# Tuning a nanobody against a MarR family regulator

The target is a DNA-binding MarR family transcriptional regulator from Micromonosporaceae, possibly just one domain of the full protein. Its site is mostly helical, with contributions from strands and loops, and mixes charged with hydrophobic residues.

Target sequence: MEESAERVLAAMRAWGVAFNEFGRRFGRTAGLHVTDAEALVLVVAAEDRGTPLTQSALSRRIGLTSGATSSLLNRLEEAGHIERHRDRADRRMVTLRSTEAVHRQVDEFFAALGTELAAGMSRYDRETLDRFARLVQDMTAIMEQRLTPAEPAARDPR

Starting nanobody: QVQLQESGGGLVQAGGSLRLSCATSTHTLSTYNMAWFRQAPGKEREFVAVLSTLVDSTDYANSVKNRFTISRDNAKNTVYLQMNSLKPEDTAVYYCAAKRARPFGSSNRYPDNWGQGTQVTVSS

Here is the predicted structure of the unmutated complex.
């Protein structure tokens, strides 16, 4: 808890910095602006929860004007990363969906890293890896509970 | 390669319960994330629930949260979907699905393998 806990937190912080650098490299490979990548993450997360976002909901979440959000969505659609889906019951309702192609790109980009990390973990026994996974999950849950949704501010032009 | 066979569908009154089963090939549950999807007439196939094998966690669509439970029995190579408090809008063909588990996988919305589906009909 004292020294050992501090070492764990320092290691997790260093991991986070390194992993974020890999995420930025994926973004550059995919040709995404930073806000485009943020929007794509939100679209995917909402789909996974079963509540796909509308454009207006996305605009509120990322803090962009309606026009800037429309421009961002056009870029993502032209890149083949998202599609607009019109509801059959209410044709005025348009939701945002990610494409199989973008998911395949993410999976391929990170596959080699995942293989290398798995090889690096092979010298640790199962009990150690299971306990570490649980520790990280518990710490992540604490952090997520302390996060407060911030009121979005309009972002600079993209 | 991966074989998925659903069973347990049927007709049930609103408010009732059903448990769906998905028999899988040997060793599938240790290497694949397992999911349930459903498709109502005239609608797209939609995500219902997933069991992520690497982190041993579950997640659900908002429309079924707290009513449905995904689980597994590794000894029987079977995944289950316990459906409680069923509503007419739950009427659909339910599909078992599998995607190879990867530590940095992006989404369970695009499974690699699908079962044939089992019909669930909820009457009022």
């Amino acid at each position: 808890m004292e020294e050992s806990a501090e070492r764990v937190l320092a290691a997790m912080r260093a991991w986070g910095v390194a992993f974020n650098e890999f995420g930025r490299r994926f973004g550059r490979t995919a040709g995404l602006h930073v806000t485009d990548a943020e929007a794509l993450v939100l679209v995917v997360a909402a789909e996974d929860r079963g509540t796909p976002l509308t454009q207006s909901a996305l605009s509120r979440r990322i803090g962009l004007t309606s026009g800037a959000t429309s421009s961002l969505l056009n870029r993502l659609e032209e890149a083949g990363h998202i599609e607009r889906h019109r509801d059959r019951a209410d044709r005025r309702m348009v939701t945002l969906r990610s494409t199989e192609a973008v998911h395949r790109q993410v999976d391929e980009f990170f596959a080699a890293l995942g293989t290398e990390l798995a090889a690096g973990m092979s010298r640790y026994d199962r009990e150690t890896l299971d306990r570490f996974a649980r520790l990280v999950q518990d710490m992540t849950a604490i952090m997520e509970q302390r996060l407060t949704p911030a009121e979005p501010a309009a972002r600079d032009p993209r | 390669q991966v074989q998925l066979q659903e069973s347990g569908g049927g007709l049930v009154q609103a408010g009732g319960s059903l448990r769906l089963s998905c028999a899988t090939s040997t060793h599938t549950l240790s290497t694949y994330n397992m999911a349930w999807f459903r498709q109502a007439p005239g609608k797209e196939r939609e995500f219902v629930a997933v069991l992520s094998t690497l982190v041993d966690s579950t997640d659900y669509a908002n429309s079924v949260k707290n009513r449905f439970t995904i689980s597994r029995d590794n000894a029987k190579n079977t995944v289950y979907l316990q459906m409680n408090s069923l509503k007419p809008e739950d009427t659909a063909v339910y599909y078992c699905a599998a995607k190879r588990a990867r530590p940095f996988g992006s989404s369970n919305r695009y499974p690699d393998n699908w079962g044939q589906g089992t019909q669930v009909t909820v009457s009022s």

Residues are numbered sequentially along each chain, not by an antibody scheme. All structures and binding outcomes here are computed, and none has been measured.

The starting binder engages mainly through its CDR3 loop. Its Phe104 lies among hydrophobic target residues, Lys99 and Arg109 pair with the target's Asp107 and Glu47, and Ser106, Ser107 and Tyr110 gather around the target's His103. Every mutation is in the binder, and each variant is built on and compared with the best design so far.

## Glycine 105 to isoleucine and arginine 109 to lysine

Problem: What happens when CDR3 trades a glycine for a branched side chain, and one positive residue for another?

Solution: The result is a predicted loss. Gly105 only grazes the target's Asp107, while Arg109 forms a salt bridge with the target's Glu47. The variant has no reliable pose. Isoleucine may restrict the loop, or lysine may pair less well, but the two effects cannot be separated. Neither mutation is kept.

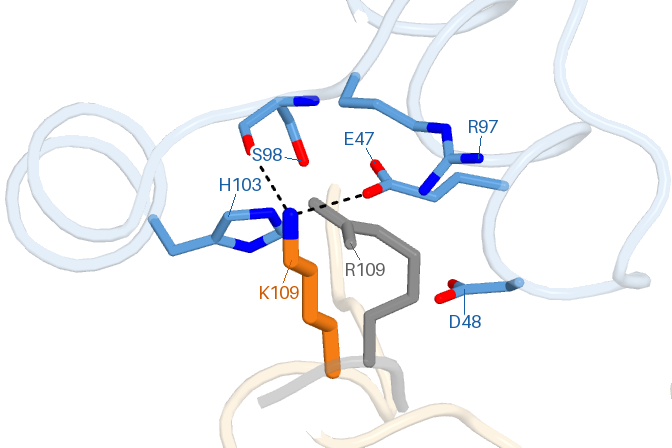
Arginine 109 to lysine, with the old side chain gray, the new one orange and target residues, including Glu47 and Arg97, blue. Here and below, any dashes link polar atoms that lie close in one sampled model; the text follows the consensus of the predictions, so the two can differ.

## Aspartate 59 to tyrosine and tyrosine 110 to phenylalanine

Problem: How does the binder fare with a new ring in CDR2 and one hydroxyl fewer in CDR3?

Solution: It makes a predicted gain, and both mutations carry forward. Asp59 has no stable contact, whereas Tyr59 packs against and hydrogen-bonds to the target's Arg49. The binder's Phe110 gives up tyrosine's hydrogen bonds to the target backbone but still rests on Thr99, Glu100 and His103. Elsewhere, the binder's Asn108 gains a backbone hydrogen bond to the target's Asp48, and Lys99 loses its salt bridge. Either mutation, or both, could be responsible.

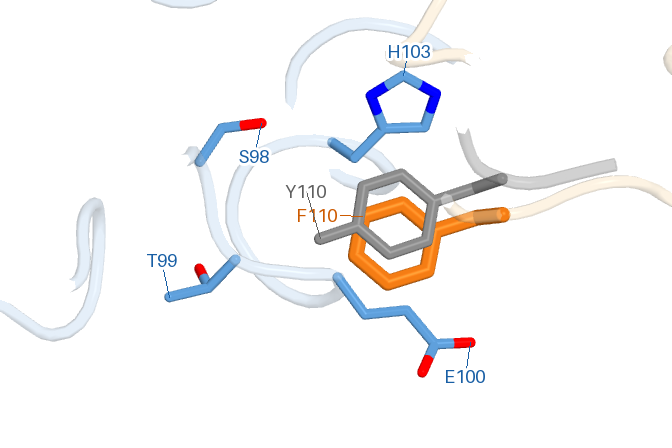
Tyrosine 110 to phenylalanine, beside the target's Thr99, Glu100 and His103.

## Tyrosine 59 to asparagine and phenylalanine 110 to tryptophan

Problem: What if one of these rings becomes a small amide while the other grows?

Solution: A large predicted loss follows. The model cannot place this variant with confidence. Asparagine offers less surface to the target's Arg49, and tryptophan may crowd the target's Thr99, Glu100 and His103, though this variant alone cannot assign the blame.

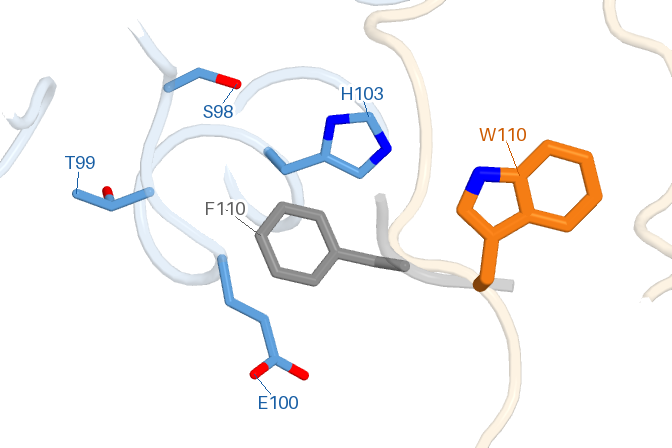
Phenylalanine 110 to tryptophan, laid onto the earlier design's pose near the target's Thr99, Glu100 and His103.

## Phenylalanine 104 to proline

Problem: How does proline compare with an aromatic ring at this CDR3 position?

Solution: The predicted loss is large. The binder's Phe104 nestles among the target's Phe19, Phe110, Leu113, Gly114 and Leu117, and with proline no dependable pose emerges. Proline reaches less far and constrains the backbone, so it probably leaves this hydrophobic patch uncovered.

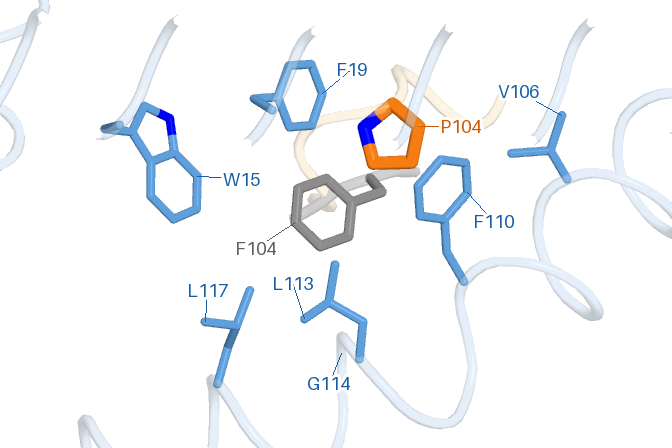
Phenylalanine 104 to proline, among the target's Phe19, Phe110, Leu113 and Leu117.

## Phenylalanine 104 to glycine

Problem: What comes of removing this side chain altogether?

Solution: This gives a predicted loss. Gly104 only brushes the target's Phe19, Val106 and Phe110. The binder's Lys99 and Arg102 gain salt bridges to the target's Asp107, and its Pro103 settles against Gly114. Glycine's flexibility may permit this adjustment, but the new contacts apparently cannot replace a buried ring.

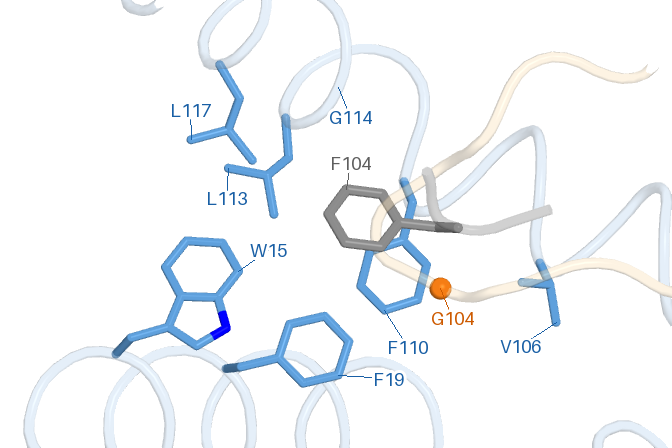
Phenylalanine 104 to glycine, with the target's Phe19, Val106 and Phe110.

## Serine 106 to leucine

Problem: Does this CDR3 position prefer a hydroxyl or a hydrocarbon?

Solution: Predicted binding is about unchanged, so serine stays. Ser106 hydrogen-bonds to the target's Asp107, while Leu106 packs on the target's Val44 and Val106. The binder's Lys99 regains its salt bridge, but Asn108 loses its backbone bond to Asp48. These exchanges seem to cancel.

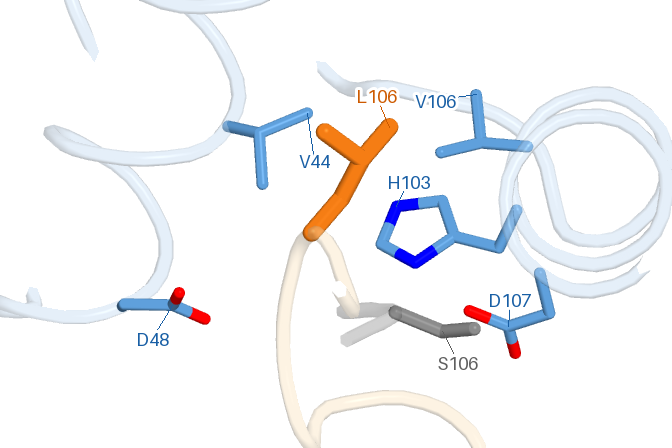
Serine 106 to leucine, near the target's Val44, Val106 and Asp107.

## Phenylalanine 110 to tryptophan

Problem: What does the larger ring do when the binder retains Tyr59?

Solution: On its own, tryptophan brings a large predicted loss. Phenylalanine's packing on the target's Thr99, Glu100 and His103 gives way to an uncertain pose. This mutation is therefore enough to explain the earlier paired result, perhaps because a double ring is too bulky here.

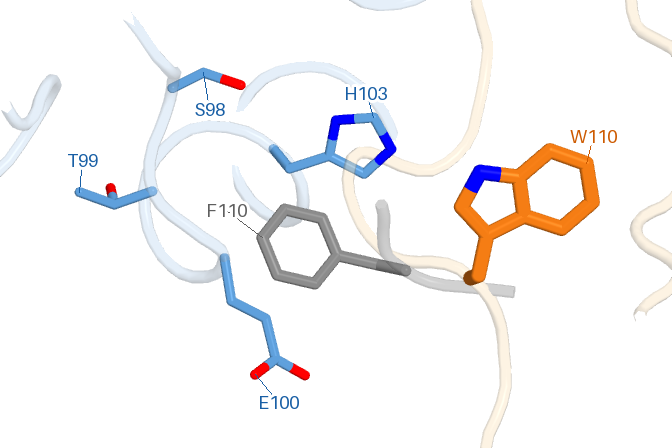
Phenylalanine 110 to tryptophan, superimposed on the earlier design's pose by the target's Thr99, Glu100 and His103.

## Arginine 109 to tyrosine

Problem: What is the effect of replacing this charge with a neutral ring?

Solution: The prediction stays roughly level, and arginine remains. Arg109 pairs with the target's Glu47 and bonds to the Ser98 backbone, but also lies near the like-charged Arg97. Tyr109 instead packs on Glu47 and Pro52. The binder's Arg102 gains a salt bridge to the target's Asp107, while its Phe110 loses some packing. The Glu47 salt bridge looks dispensable, perhaps because nearby repulsion offsets it.

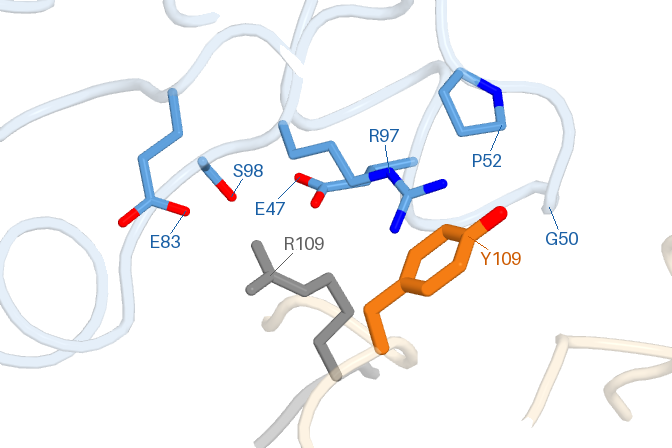
Arginine 109 to tyrosine, with the target's Glu47, Pro52 and Arg97.

## Valine 50 to aspartate

Problem: How does a negative charge fare at this CDR2 position near the target's Asp48 and Arg49?

Solution: It produces a predicted loss. Val50 makes only glancing contact with Asp48, and the variant finds no convincing pose. Repulsion between the aspartates is plausible, as is disturbed packing within the nanobody.

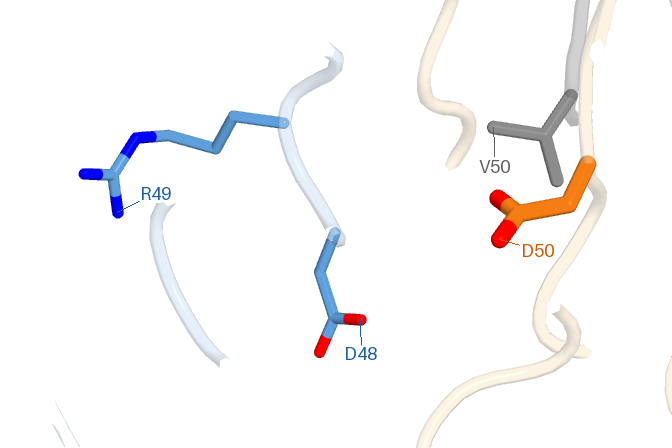
Valine 50 to aspartate, near the target's Asp48 and Arg49.

## Phenylalanine 110 to glutamine

Problem: How does a flexible amide suit the polar residues around this position?

Solution: The variant suffers a large predicted loss. Its placement is too uncertain to show what replaces the ring's contacts with the target's Thr99, Glu100 and His103. Polar residues also have carbon surfaces, which a flat ring probably covers better than glutamine does.

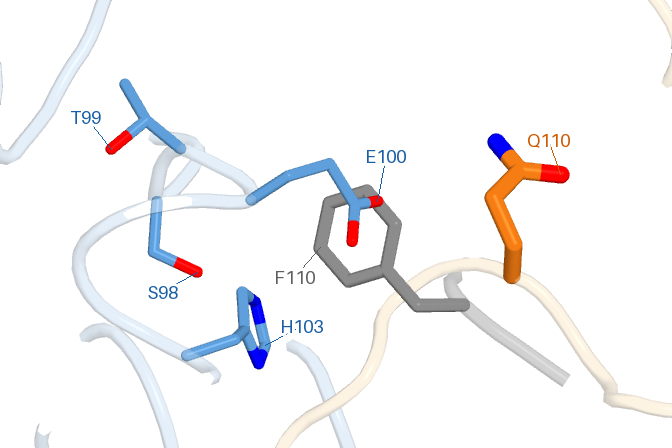
Phenylalanine 110 to glutamine, beside the target's Ser98, Thr99, Glu100 and His103.

## Phenylalanine 110 to arginine

Problem: What about a positive charge next to the target's Glu100?

Solution: Arginine yields a predicted loss. No trustworthy pose appears, so there is no evidence of a salt bridge replacing phenylalanine's packing. Shape may matter more here than complementary charge.

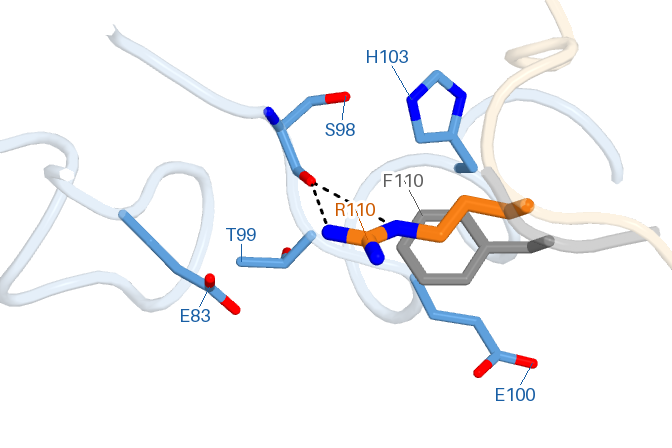
Phenylalanine 110 to arginine, with the target's Glu83, Glu100 and His103.

## Phenylalanine 104 to asparagine

Problem: What happens with a short polar side chain at position 104?

Solution: The outcome is a large predicted loss. The model no longer settles on a binding arrangement. Asparagine likely covers too little of the target's Phe19, Phe110, Leu113 and Leu117, whose side chains offer its amide no ordinary hydrogen-bond partners.

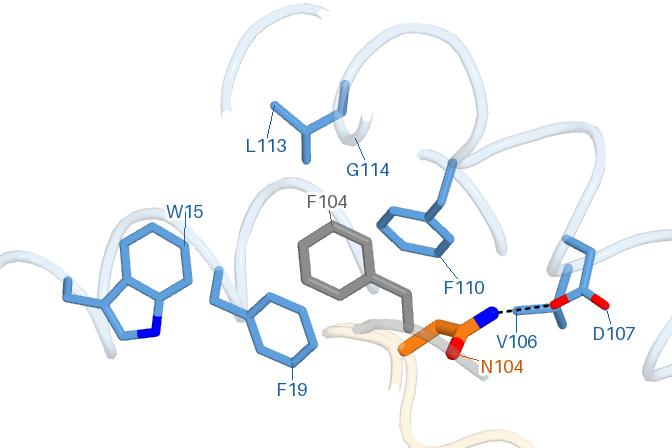
Phenylalanine 104 to asparagine, among the target's Phe19, Phe110 and Leu113.

## Phenylalanine 104 to proline and phenylalanine 110 to tyrosine

Problem: How does proline fare alongside the original tyrosine?

Solution: Together they give a large predicted loss. Without a credible pose, neither the hydrophobic contacts at 104 nor the packing at 110 can be traced. Proline alone does similar damage, and the starting binder accommodates tyrosine, so proline is the likelier cause.

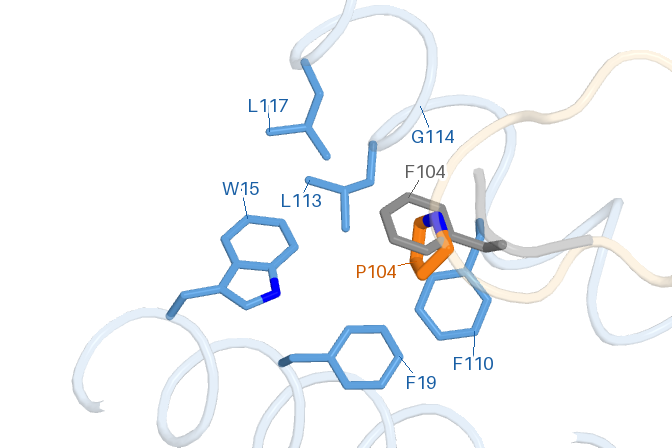
Phenylalanine 104 to proline, facing the target's Trp15, Phe19, Leu113 and Leu117.

## Serine 107 to alanine

Problem: What follows from removing this CDR3 hydroxyl?

Solution: A predicted gain makes this the best design so far. Ser107 packs on the target's His103 and bonds to it through the binder's backbone, whereas Ala107 makes its backbone bond to the target's Asp48. The binder's Ser106 also gains a hydrogen bond to Asp48, Asn108 switches to bonding with that residue's backbone, and Arg109 now touches His103. The smaller side chain seems to let the loop reseat.

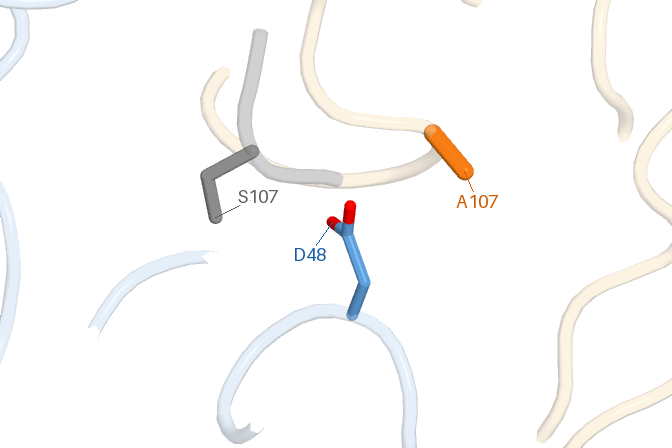
Serine 107 to alanine near the target's Asp48, with the old binder laid onto the new pose.

## Phenylalanine 110 to lysine

Problem: With Ala107 in place, how does lysine perform at position 110?

Solution: Lysine incurs a large predicted loss. The binder's Phe110 now spans the target's Ser98, Thr99, Glu100 and His103, while the variant's position is unresolved. Like glutamine and arginine, this flexible chain appears to be a poor substitute for a six-membered ring.

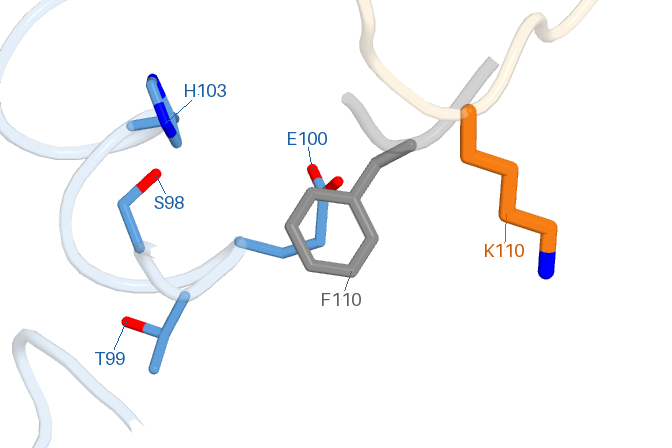
Phenylalanine 110 to lysine, by the target's Ser98, Thr99, Glu100 and His103.

## Arginine 109 to leucine

Problem: What does a compact hydrophobic residue do beside the target's Glu47?

Solution: Leucine delivers a predicted gain and is carried forward. Arginine's salt bridge and its bond to the target's Ser98 backbone disappear, and Leu109 packs on the target's Glu47, Asp48 and His103. The binder's Asn108 adds hydrogen bonds to Asp48 as Ser106 loses its own. Since tyrosine also manages without the charge, fit probably matters more here, although tyrosine was tried before Ala107 was present.

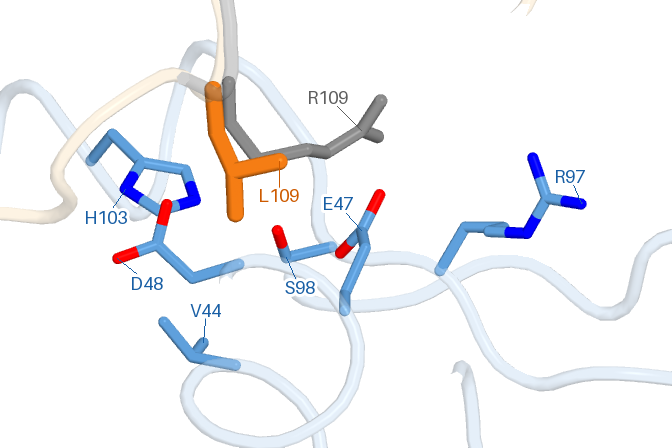
Arginine 109 to leucine, with the target's Glu47, Asp48 and His103.

## Aspartate 56 to threonine

Problem: What does neutralizing this CDR2 residue do?

Solution: There is no clear predicted change, and aspartate stays. Asp56 has no lasting contact, and Thr56 merely skims the target's Gln137. The position seems too peripheral for this mutation to matter.

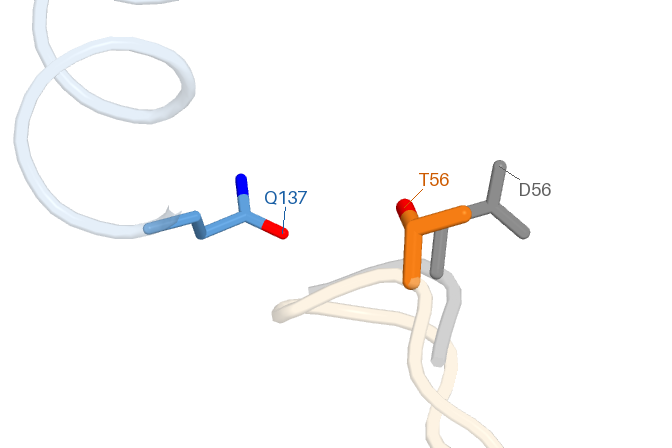
Aspartate 56 to threonine, near the target's Gln137.

## What this target wants from a binder

The best design overall carries aspartate 59 to tyrosine, serine 107 to alanine, arginine 109 to leucine and tyrosine 110 to phenylalanine. It shows a large predicted gain over the start, with a moderately confident modelled interface.

Final sequence: QVQLQESGGGLVQAGGSLRLSCATSTHTLSTYNMAWFRQAPGKEREFVAVLSTLVDSTYYANSVKNRFTISRDNAKNTVYLQMNSLKPEDTAVYYCAAKRARPFGSANLFPDNWGQGTQVTVSS

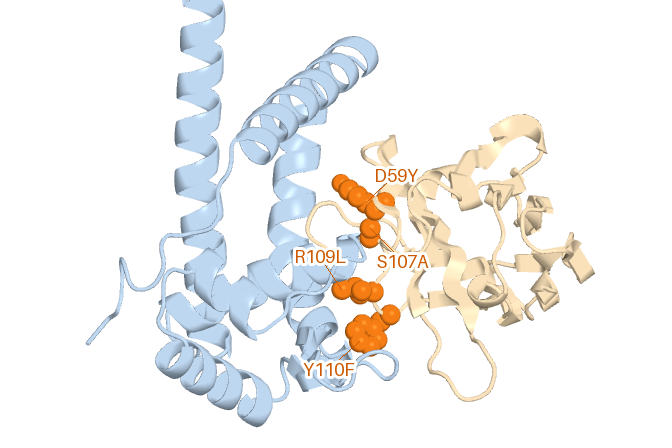
The final complex, with the target pale blue, the binder pale orange and side chains that differ from the start as orange spheres.

The predictions favor two aromatic anchors in CDR3. The binder's Phe104 covers the target's hydrophobic patch around Phe19, Leu113 and Leu117, and its Phe110 lies against Ser98, Thr99, Glu100 and His103. Between them, a small Ala107 and a compact, hydrophobic Leu109 are preferred, with Asn108 hydrogen-bonding to the target's Asp48.

Around this core, the binder's Tyr59 packs on the target's Arg49, though its benefit is never isolated, and Arg102 pairs with the target's Asp107. The framework residues Gly42, Glu44 and Phe47 meet the target's Arg88, His85 and Gly50, respectively. Binder positions 56 and 106 tolerate the mutations tried.

The predictions argue against proline, glycine or asparagine at 104, tryptophan or long polar and charged chains at 110, and aspartate at 50. Even beside the target's acidic residues, they favor well-fitted packing over a positive charge at 109 or 110.